Biochemist: The target is a DUF2807 domain-containing protein from Chryseosolibacter histidini.

Target sequence: MKRKAALRKILFEGDQRHNALMIGNYGDVRITARGKFDLSGMIYLKNHTAEFVILGDGVIRFHGCCKHLVVRIAKGSCTIDLRGMVSSAVRCMEVSGDSEVLIGRTSRIEQANVKGSASIRYTGKPIILNYSIGGDGVLERCSDLLNNHL

Starting minibinder: KLKNFSAIISEKTKEKAKKKHDDYLEEQYKKGKASIEEIKDFFEKVMKEALKEEGLDDNTENIKVPEE

A model of the two together, with the target as the first chain:
């Protein structure tokens, strides 16, 4: 039986700096970041969804794994560096503002919407099912390896 | 076995795990052989090592942030 796993919600609000987070769950995880943030660590959700919801400015950097990856950036100037995250699919990326999203190894990108002055860069050769690019948005493949992020 | 946890760990443990992730991914880029599931399995081994080094177990929650 494929059941809907319990969603764990973690909210970072205000000026939040955490450089050594480690998160694992038998269910989905949603990380919401509002305000100003500098969040990094590891997420291990082998068979579940990791969702990032961003309303603010800063940096989010994670390593680890998930089944499905979701990134939603409603506003702000941020860098969401997930090159160290491996997923079976990126289910949805809705990205706007003046933001940069970097995507690691995945088999497919099911939906990617980018607008404003935002960019989504991905590695490898995932199958891209649906996408839209508005404004000065960028969706492109990047050949750079993880070694360039430090 | 995957854990239910949300934790802040030491920076030393985090950097060790990050390096293991980065080294493994770079090796797989060069060889191109591991499946996504095999990569996930390796990452879970790294996670288990990190939990042990920190003395953490299932259901550890030490991140205190409000939920909305």
């Amino acid at each position: 039986m494929k059941r809907k796993a319990a969603l764990r919600k973690i909210l970072f609000e205000g000026d939040q700096r955490h450089n050594a987070l480690m998160i694992g769950n038998y269910g989905d995880v949603r990380i919401t970041a509002r305000g100003k943030f500098d969040l990094s660590g590891m997420i291990y959700l082998k068979n579940h969804t990791a969702e990032f919801v961003i309303l603010g400015d800063g940096v989010i950097r994670f390593h680890g794994c998930c089944k499905h990856l979701v990134v939603r950036i409603a506003k702000g100037s941020c860098t969401i560096d997930l090159r160290g995250m491996v997923s079976s699919a990126v289910r949805c990326m809705e990205v706007s503002g003046d933001s940069e999203v970097l995507i690691g190894r995945t088999s497919r990108i099911e939906q990617a919407n980018v607008k404003g002055s935002a960019s989504i860069r991905y590695t490898g050769k995932p199958i891209i099912l649906n996408y839209s690019i508005g404004g000065d948005g960028v969706l492109e493949r990047c050949s750079d390896l993880l070694n360039n992020h430090l | 076995k995957l854990k239910n946890f949300s934790a802040i760990i030491s920076e030393k443990t985090k950097e060790k795990a990050k390096k293991k992730h980065d080294d493994y991914l770079e090796e797989q880029y060069k060889k191109g052989k591991a499946s996504i599931e095999e990569i996930k399995d390796f990452f879970e081994k790294v996670m288990k090592e990190a939990l042990k080094e920190e003395g953490l177990d299932d259901n550890t929650e030490n991140i205190k942030v409000p939920e909305e």

Structural biologist: Every structure and outcome here reflects a computed view of the interface, not a laboratory measurement.

Biochemist: What does P to K at position 66 do? That binder loop proline grazes target L11.

Structural biologist: Predicted affinity is essentially unchanged, so the starting design stays. The lysine forms a backbone hydrogen bond with target K9, without evident benefit.

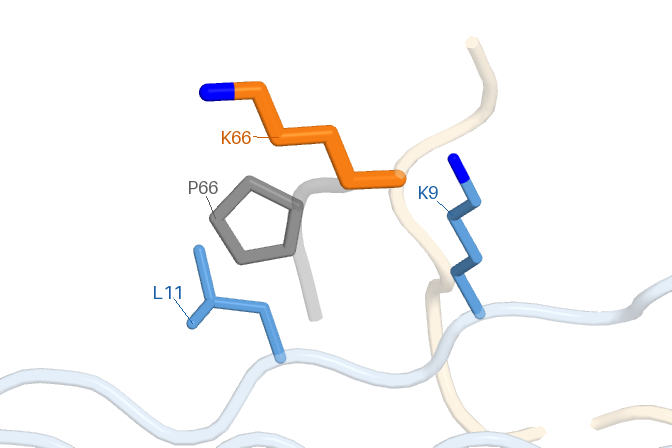
P to K at position 66, with the old side chain overlaid in gray, the new in orange, and target K9 and L11 in blue. The close-ups each come from a single predicted structure, whose polar contacts are dashed; the text follows the consensus of the predictions, so the two can differ.

Biochemist: And I to L at position 36, in the second helix, against target V86, S87, R105, T106 and S107?

Structural biologist: The modelled interface deteriorates. Leucine keeps only target R105, suggesting that isoleucine's branching fits this patch better.

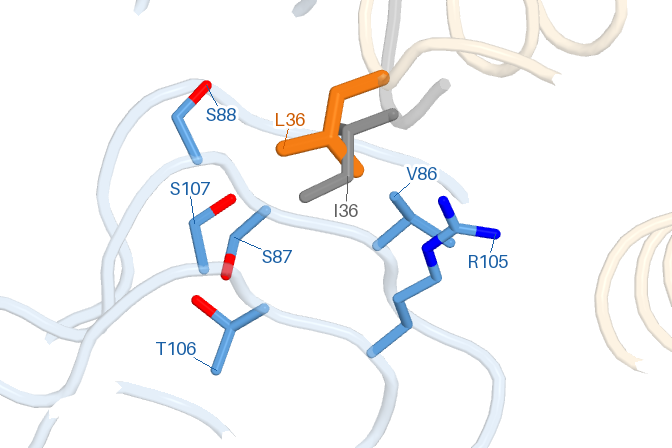
I to L at position 36, near target V86, S87 and R105.

Biochemist: Take A to F at position 7, K to L at 40, E to D at 44 and V to L at 46. Binder A7 pairs with target M22's backbone, binder K40 and E44 touch target K46, and binder V46 brushes target Y44.

Structural biologist: Predicted affinity decreases sharply. No reliable pose emerges, so contacts cannot identify the damaging swap.

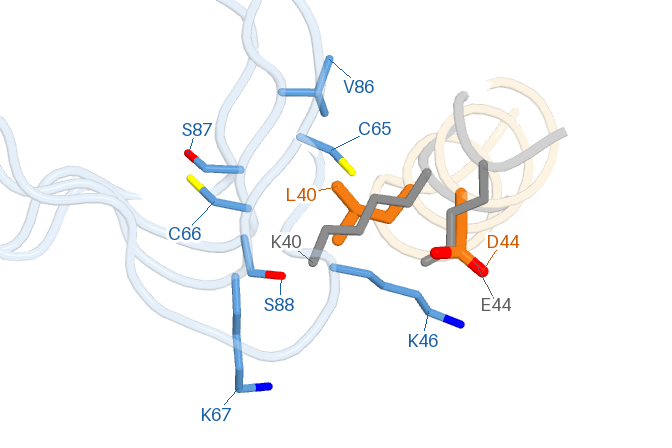
K to L at position 40 and E to D at 44, with target K46, C65 and C66.

Biochemist: What about S to T at position 10, which skims target A20, with L to F at 25, which rests on target L146?

Structural biologist: This variant is a poorer predicted binder. Threonine still skims target A20, while phenylalanine only grazes target V86 and L150. Binder D22 loses its hydrogen bond to target H63, so the ring may unsettle the first helix.

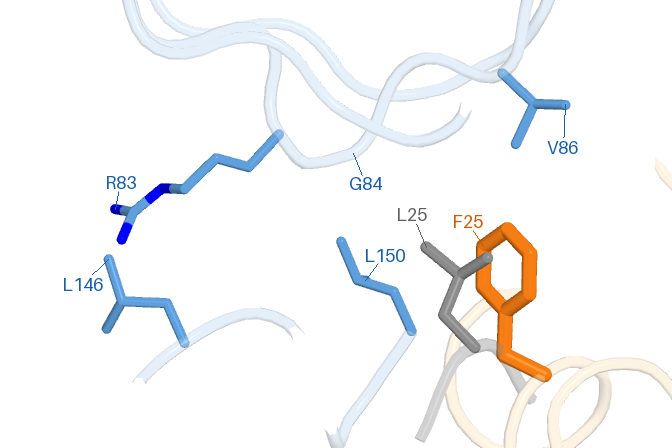
L to F at position 25, near target V86, L146 and L150.

Biochemist: Consider N to Y at position 4, A to F at 7, I to Y at 9 and E to H at 11. The first three hydrogen-bond to the target backbone at Y26, M22 and A20 respectively; the glutamate makes little contact.

Structural biologist: It is far inferior by the score, with no dependable placement. Several new rings could obstruct strand pairing, but no swap is isolated.

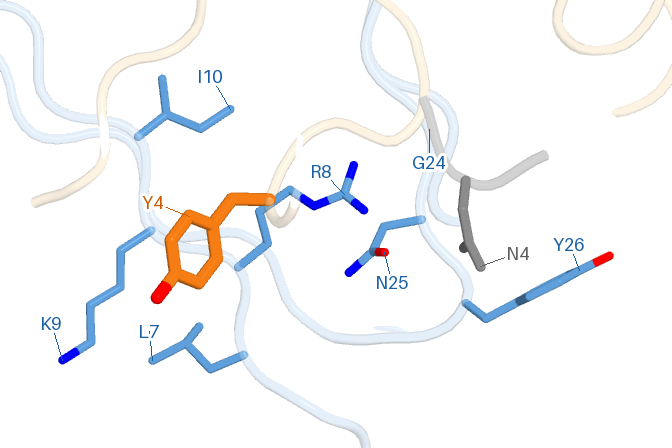
N to Y at position 4, overlaid on the earlier pose near target N25 and Y26.

Biochemist: And F to I at position 43, with E to R at 67? The ring contacts target Y44, G64 and V86; the glutamate brushes target K9 and L11.

Structural biologist: Predicted affinity decreases. Isoleucine exchanges target Y44 for C65, and arginine finds no lasting partner. Losing packing against that tyrosine may contribute.

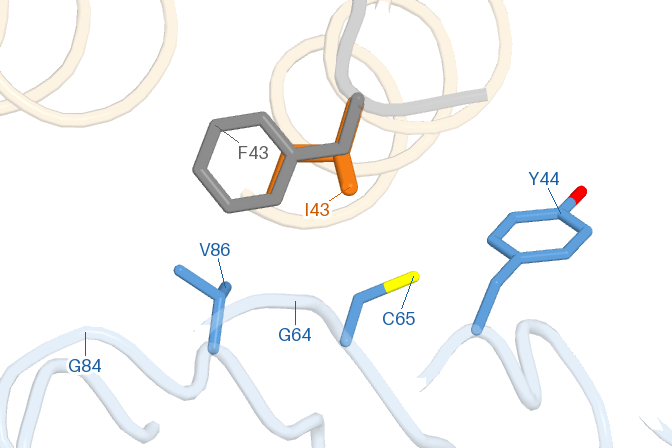
F to I at position 43, near target Y44, G64, C65 and V86.

Biochemist: What of K to Y at position 14? This first-helix lysine touches target A20 and M42 and hydrogen-bonds to target N19's backbone.

Structural biologist: The modelled interface improves, making this the best design so far. Tyrosine covers target A20, G41 and M42. Its flat ring probably suits these small or nonpolar residues better than a flexible, charged chain.

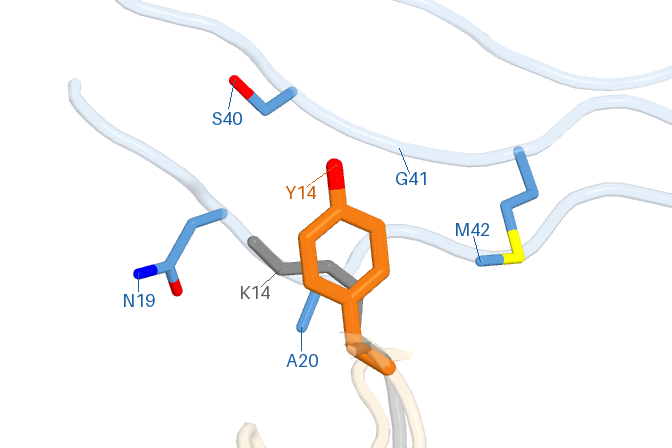
K to Y at position 14, near target A20, G41 and M42.

Biochemist: From there, what does F to D at position 5 do? This strand residue lies across target M22, I23 and G24, pairing with the glycine's backbone.

Structural biologist: It gives a much poorer predicted binder. Aspartate holds no stable contact, and the pose shifts. Burying a charge on that nonpolar patch is probably costly.

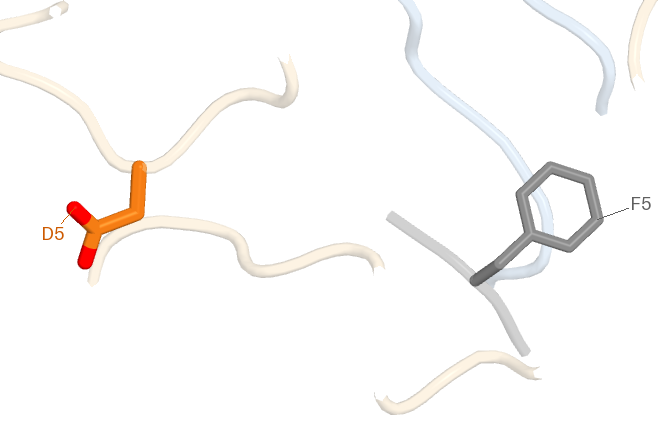
F to D at position 5, with the old binder overlaid on the new pose.

Biochemist: Take L to H at position 2, S to K at 6, I to V at 8 and K to E at 40. Binder L2 touches target Y26, binder S6 and I8 make glancing contacts, and binder K40 hydrogen-bonds to target K46, C66 and S88.

Structural biologist: That is inferior by the score. The first three positions change little, but glutamate loses those bonds, retaining only packing on target C65. Its inability to donate hydrogen bonds may matter.

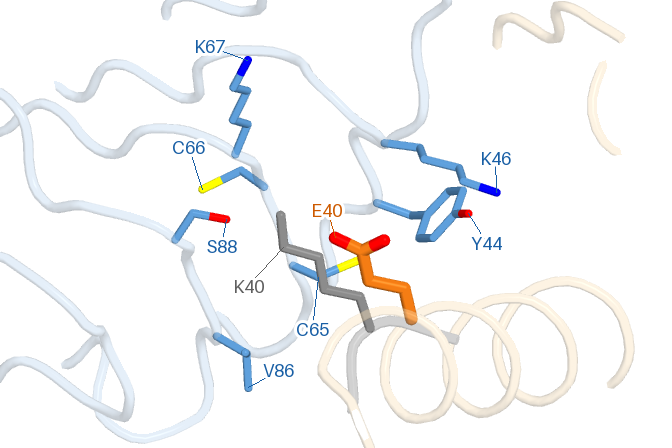
K to E at position 40, near target K46, C65, C66 and S88.

Biochemist: How about A to V at position 7, paired with target M22, and Y to T at 29, which contacts target T123 and L145?

Structural biologist: Predicted affinity holds level, and neither is kept. Valine preserves the pairing and adds packing on target M22, while threonine disengages. Gain and loss may cancel.

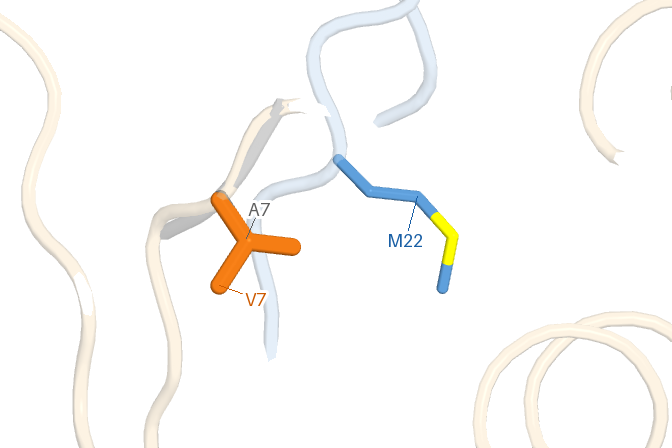
A to V at position 7, beside target M22.

Biochemist: And S to L at position 6 alone, where serine skims target R8, M22 and I23?

Structural biologist: It is about equal by the score, so serine stays. Leucine settles against target R8 and I23, but packing lost elsewhere may offset that.

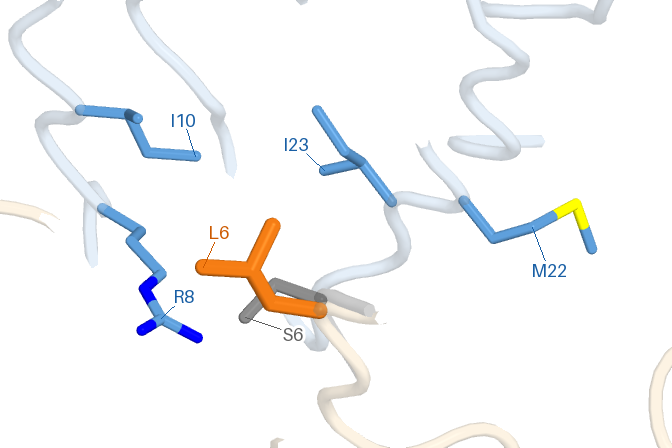
S to L at position 6, near target R8 and I23.

Biochemist: What about F to G at position 5, removing the ring from target M22, I23 and G24?

Structural biologist: The modelled interface deteriorates severely. Glycine still pairs with target G24's backbone, which suggests that strand pairing is insufficient without the ring's packing.

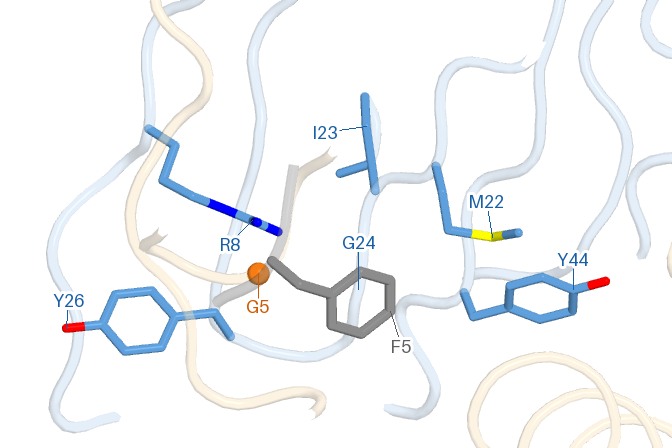
F to G at position 5, near target M22, I23 and G24.

Biochemist: Consider I to K at position 9, which sits on target A20 and M22, with L to V at 25, currently against target G84.

Structural biologist: Predicted affinity decreases greatly, leaving no trustworthy pose. A charge at a nonpolar contact is a plausible cause, though the swaps are not separated.

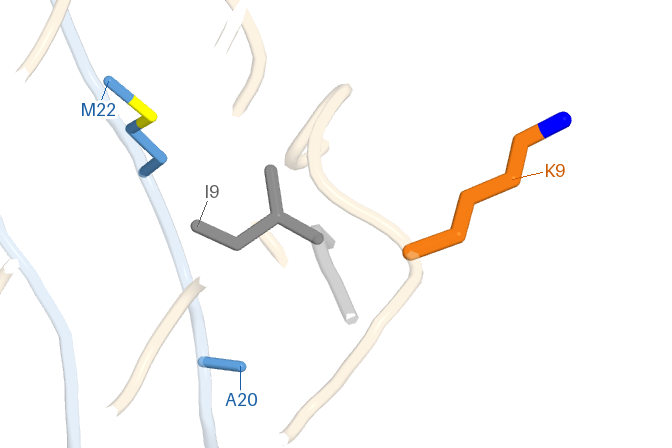
I to K at position 9, overlaid on the earlier pose near target A20 and M22.

Biochemist: Take H to F at position 21, L to V at 25, F to L at 43 and P to K at 66. On the target, histidine touches M42, Y44 and H63; leucine, G84; phenylalanine, Y44, G64 and V86; and proline, F12.

Structural biologist: This is a better predicted binder and becomes the best design so far. In a shifted pose, the new phenylalanine covers target M42 and H63 through C65, valine meets target V86, and leucine lies on target Y44, G64 and C65. Lysine only grazes target K9. The helices may repack into a better-fitting nonpolar face, but credit belongs to the combination.

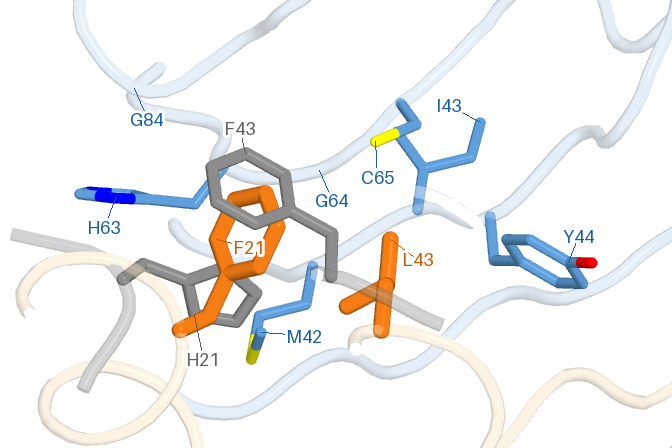
H to F at position 21 and F to L at 43, near target M42, Y44, G64 and C65.

Biochemist: On that design, what about S to L at position 6 with K to M at 40? Serine still makes little contact; lysine leans on target K46 and C65, hydrogen-bonding to the former's backbone.

Structural biologist: Predicted affinity increases, and both swaps carry forward. Leucine meets target I10 and I23, while methionine nestles among target Y44, L45, K46, C65 and C66. A flexible, uncharged chain plausibly suits that pocket. The leucine swap alone makes no difference on an earlier design, which hints at methionine without isolating it.

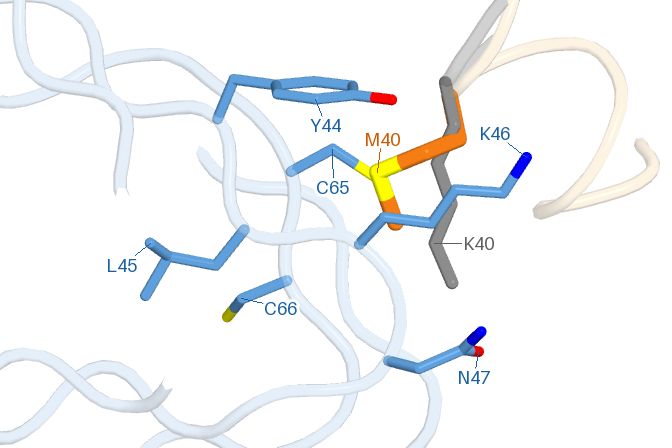
K to M at position 40, near target Y44, L45, K46, C65 and C66.

Biochemist: And Y to L at position 29, E to M at 44, L to I at 51 and E to S at 68? The first two touch target R105 and Y44 respectively, the third grazes target M22, and the last bonds with target T32 and R34.

Structural biologist: The modelled interface deteriorates. Binder positions 29 and 44 keep their partners, but isoleucine disengages, and serine loses the hydrogen bond to target T32 and salt bridge to target R34. A loosened tail may contribute.

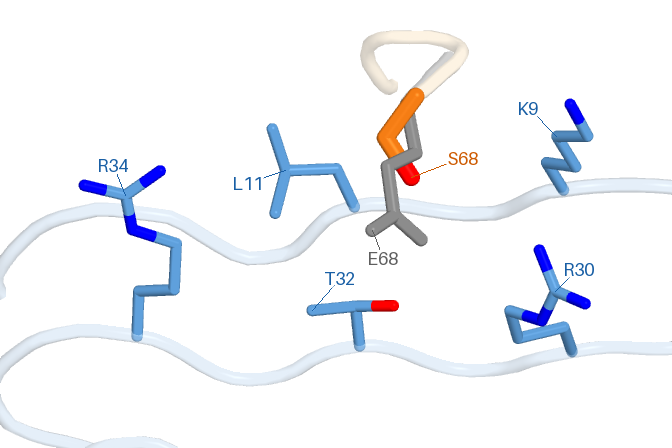
E to S at position 68, near target K9, T32 and R34.

Biochemist: Consider Y to K at position 14, V to L at 25, L to F at 43 and K to E at 66. On the target, tyrosine covers A20, G41 and M42; valine, V86; leucine, Y44, G64 and C65; and lysine, L11 and E13.

Structural biologist: This variant is far inferior by the score. Binder position 14 loses target G41 and M42, position 25 loosens, and position 43 leaves target Y44. The new glutamate faces target E13, replacing a salt bridge with like charges. Lost packing and repulsion probably combine.

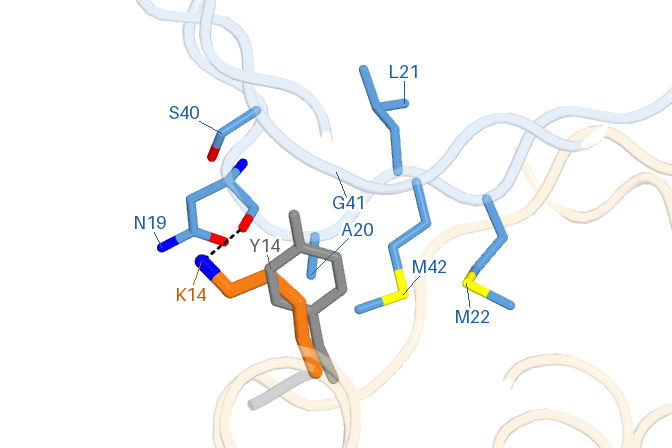
Y to K at position 14, near target A20, G41 and M42.

Biochemist: What does K to I at position 18 do, where lysine rests on target H63?

Structural biologist: Predicted affinity hardly moves, so lysine stays. Isoleucine keeps that contact and adds target M42; the contacts don't explain why this brings no gain.

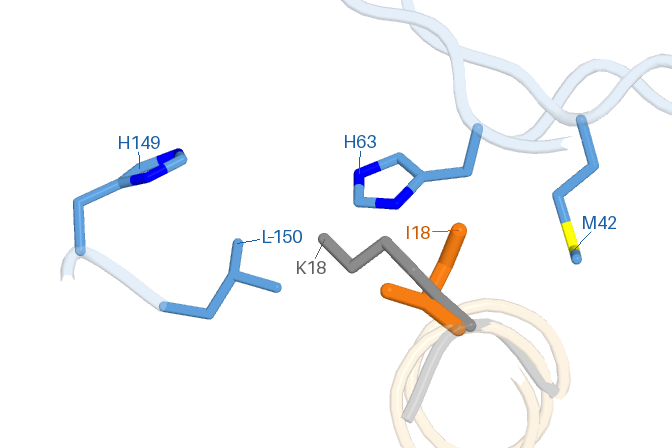
K to I at position 18, near target M42 and H63.

Biochemist: And I to K at position 8, now against target H18 and L21, with D to E at 22, hydrogen-bonded to target H63?

Structural biologist: It is a comparable predicted binder, and neither swap is kept. Lysine hydrogen-bonds to target N19, perhaps compensating for lost packing, while glutamate preserves the bond to target H63.

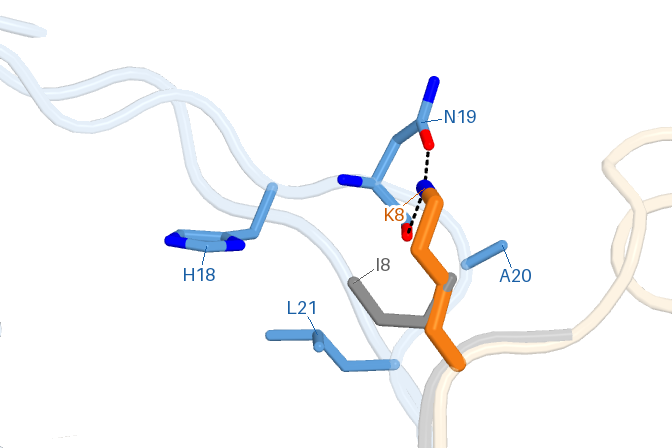
I to K at position 8, near target H18, N19 and L21.

Biochemist: Which design is best overall?

Structural biologist: The one carrying L6, Y14, F21, V25, M40, L43 and K66. It is a far better predicted binder than the start, with a confidently modelled interface.

Final sequence: KLKNFLAIISEKTYEKAKKKFDDYVEEQYKKGKASIEEIMDFLEKVMKEALKEEGLDDNTENIKVKEE

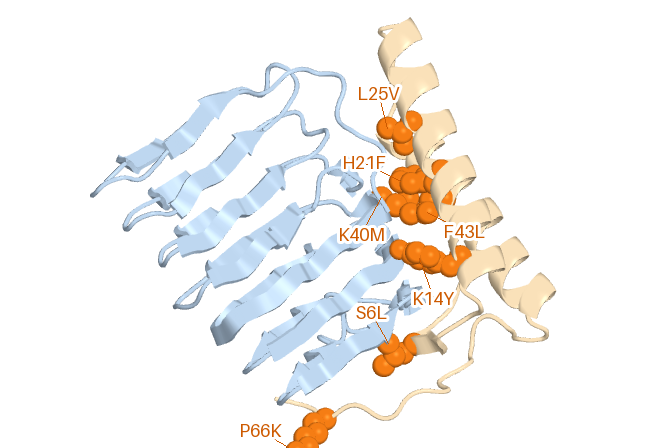
The final complex, with the target pale blue, the binder pale orange and side chains differing from the start as orange spheres.

Biochemist: What does this target want from a binder?

Structural biologist: The predictions favor a strand paired along target A20 to G24, with an aromatic ring at binder position 5 and probably a nonpolar residue at 9. In the helices, they favor tyrosine at 14 over target G41 and M42, and isoleucine rather than leucine at 36. Binder F21, V25, M40 and L43, supported only in combinations, form a nonpolar face over target M42, Y44, G64, C65 and V86. In the tail, binder K66 and E68 appear to complement the charges of target E13 and R34.

The predictions argue most clearly against aspartate or glycine at binder position 5. More tentatively, they discourage crowding the strand with extra rings, placing lysine at 9, or putting glutamate at 40 or 66.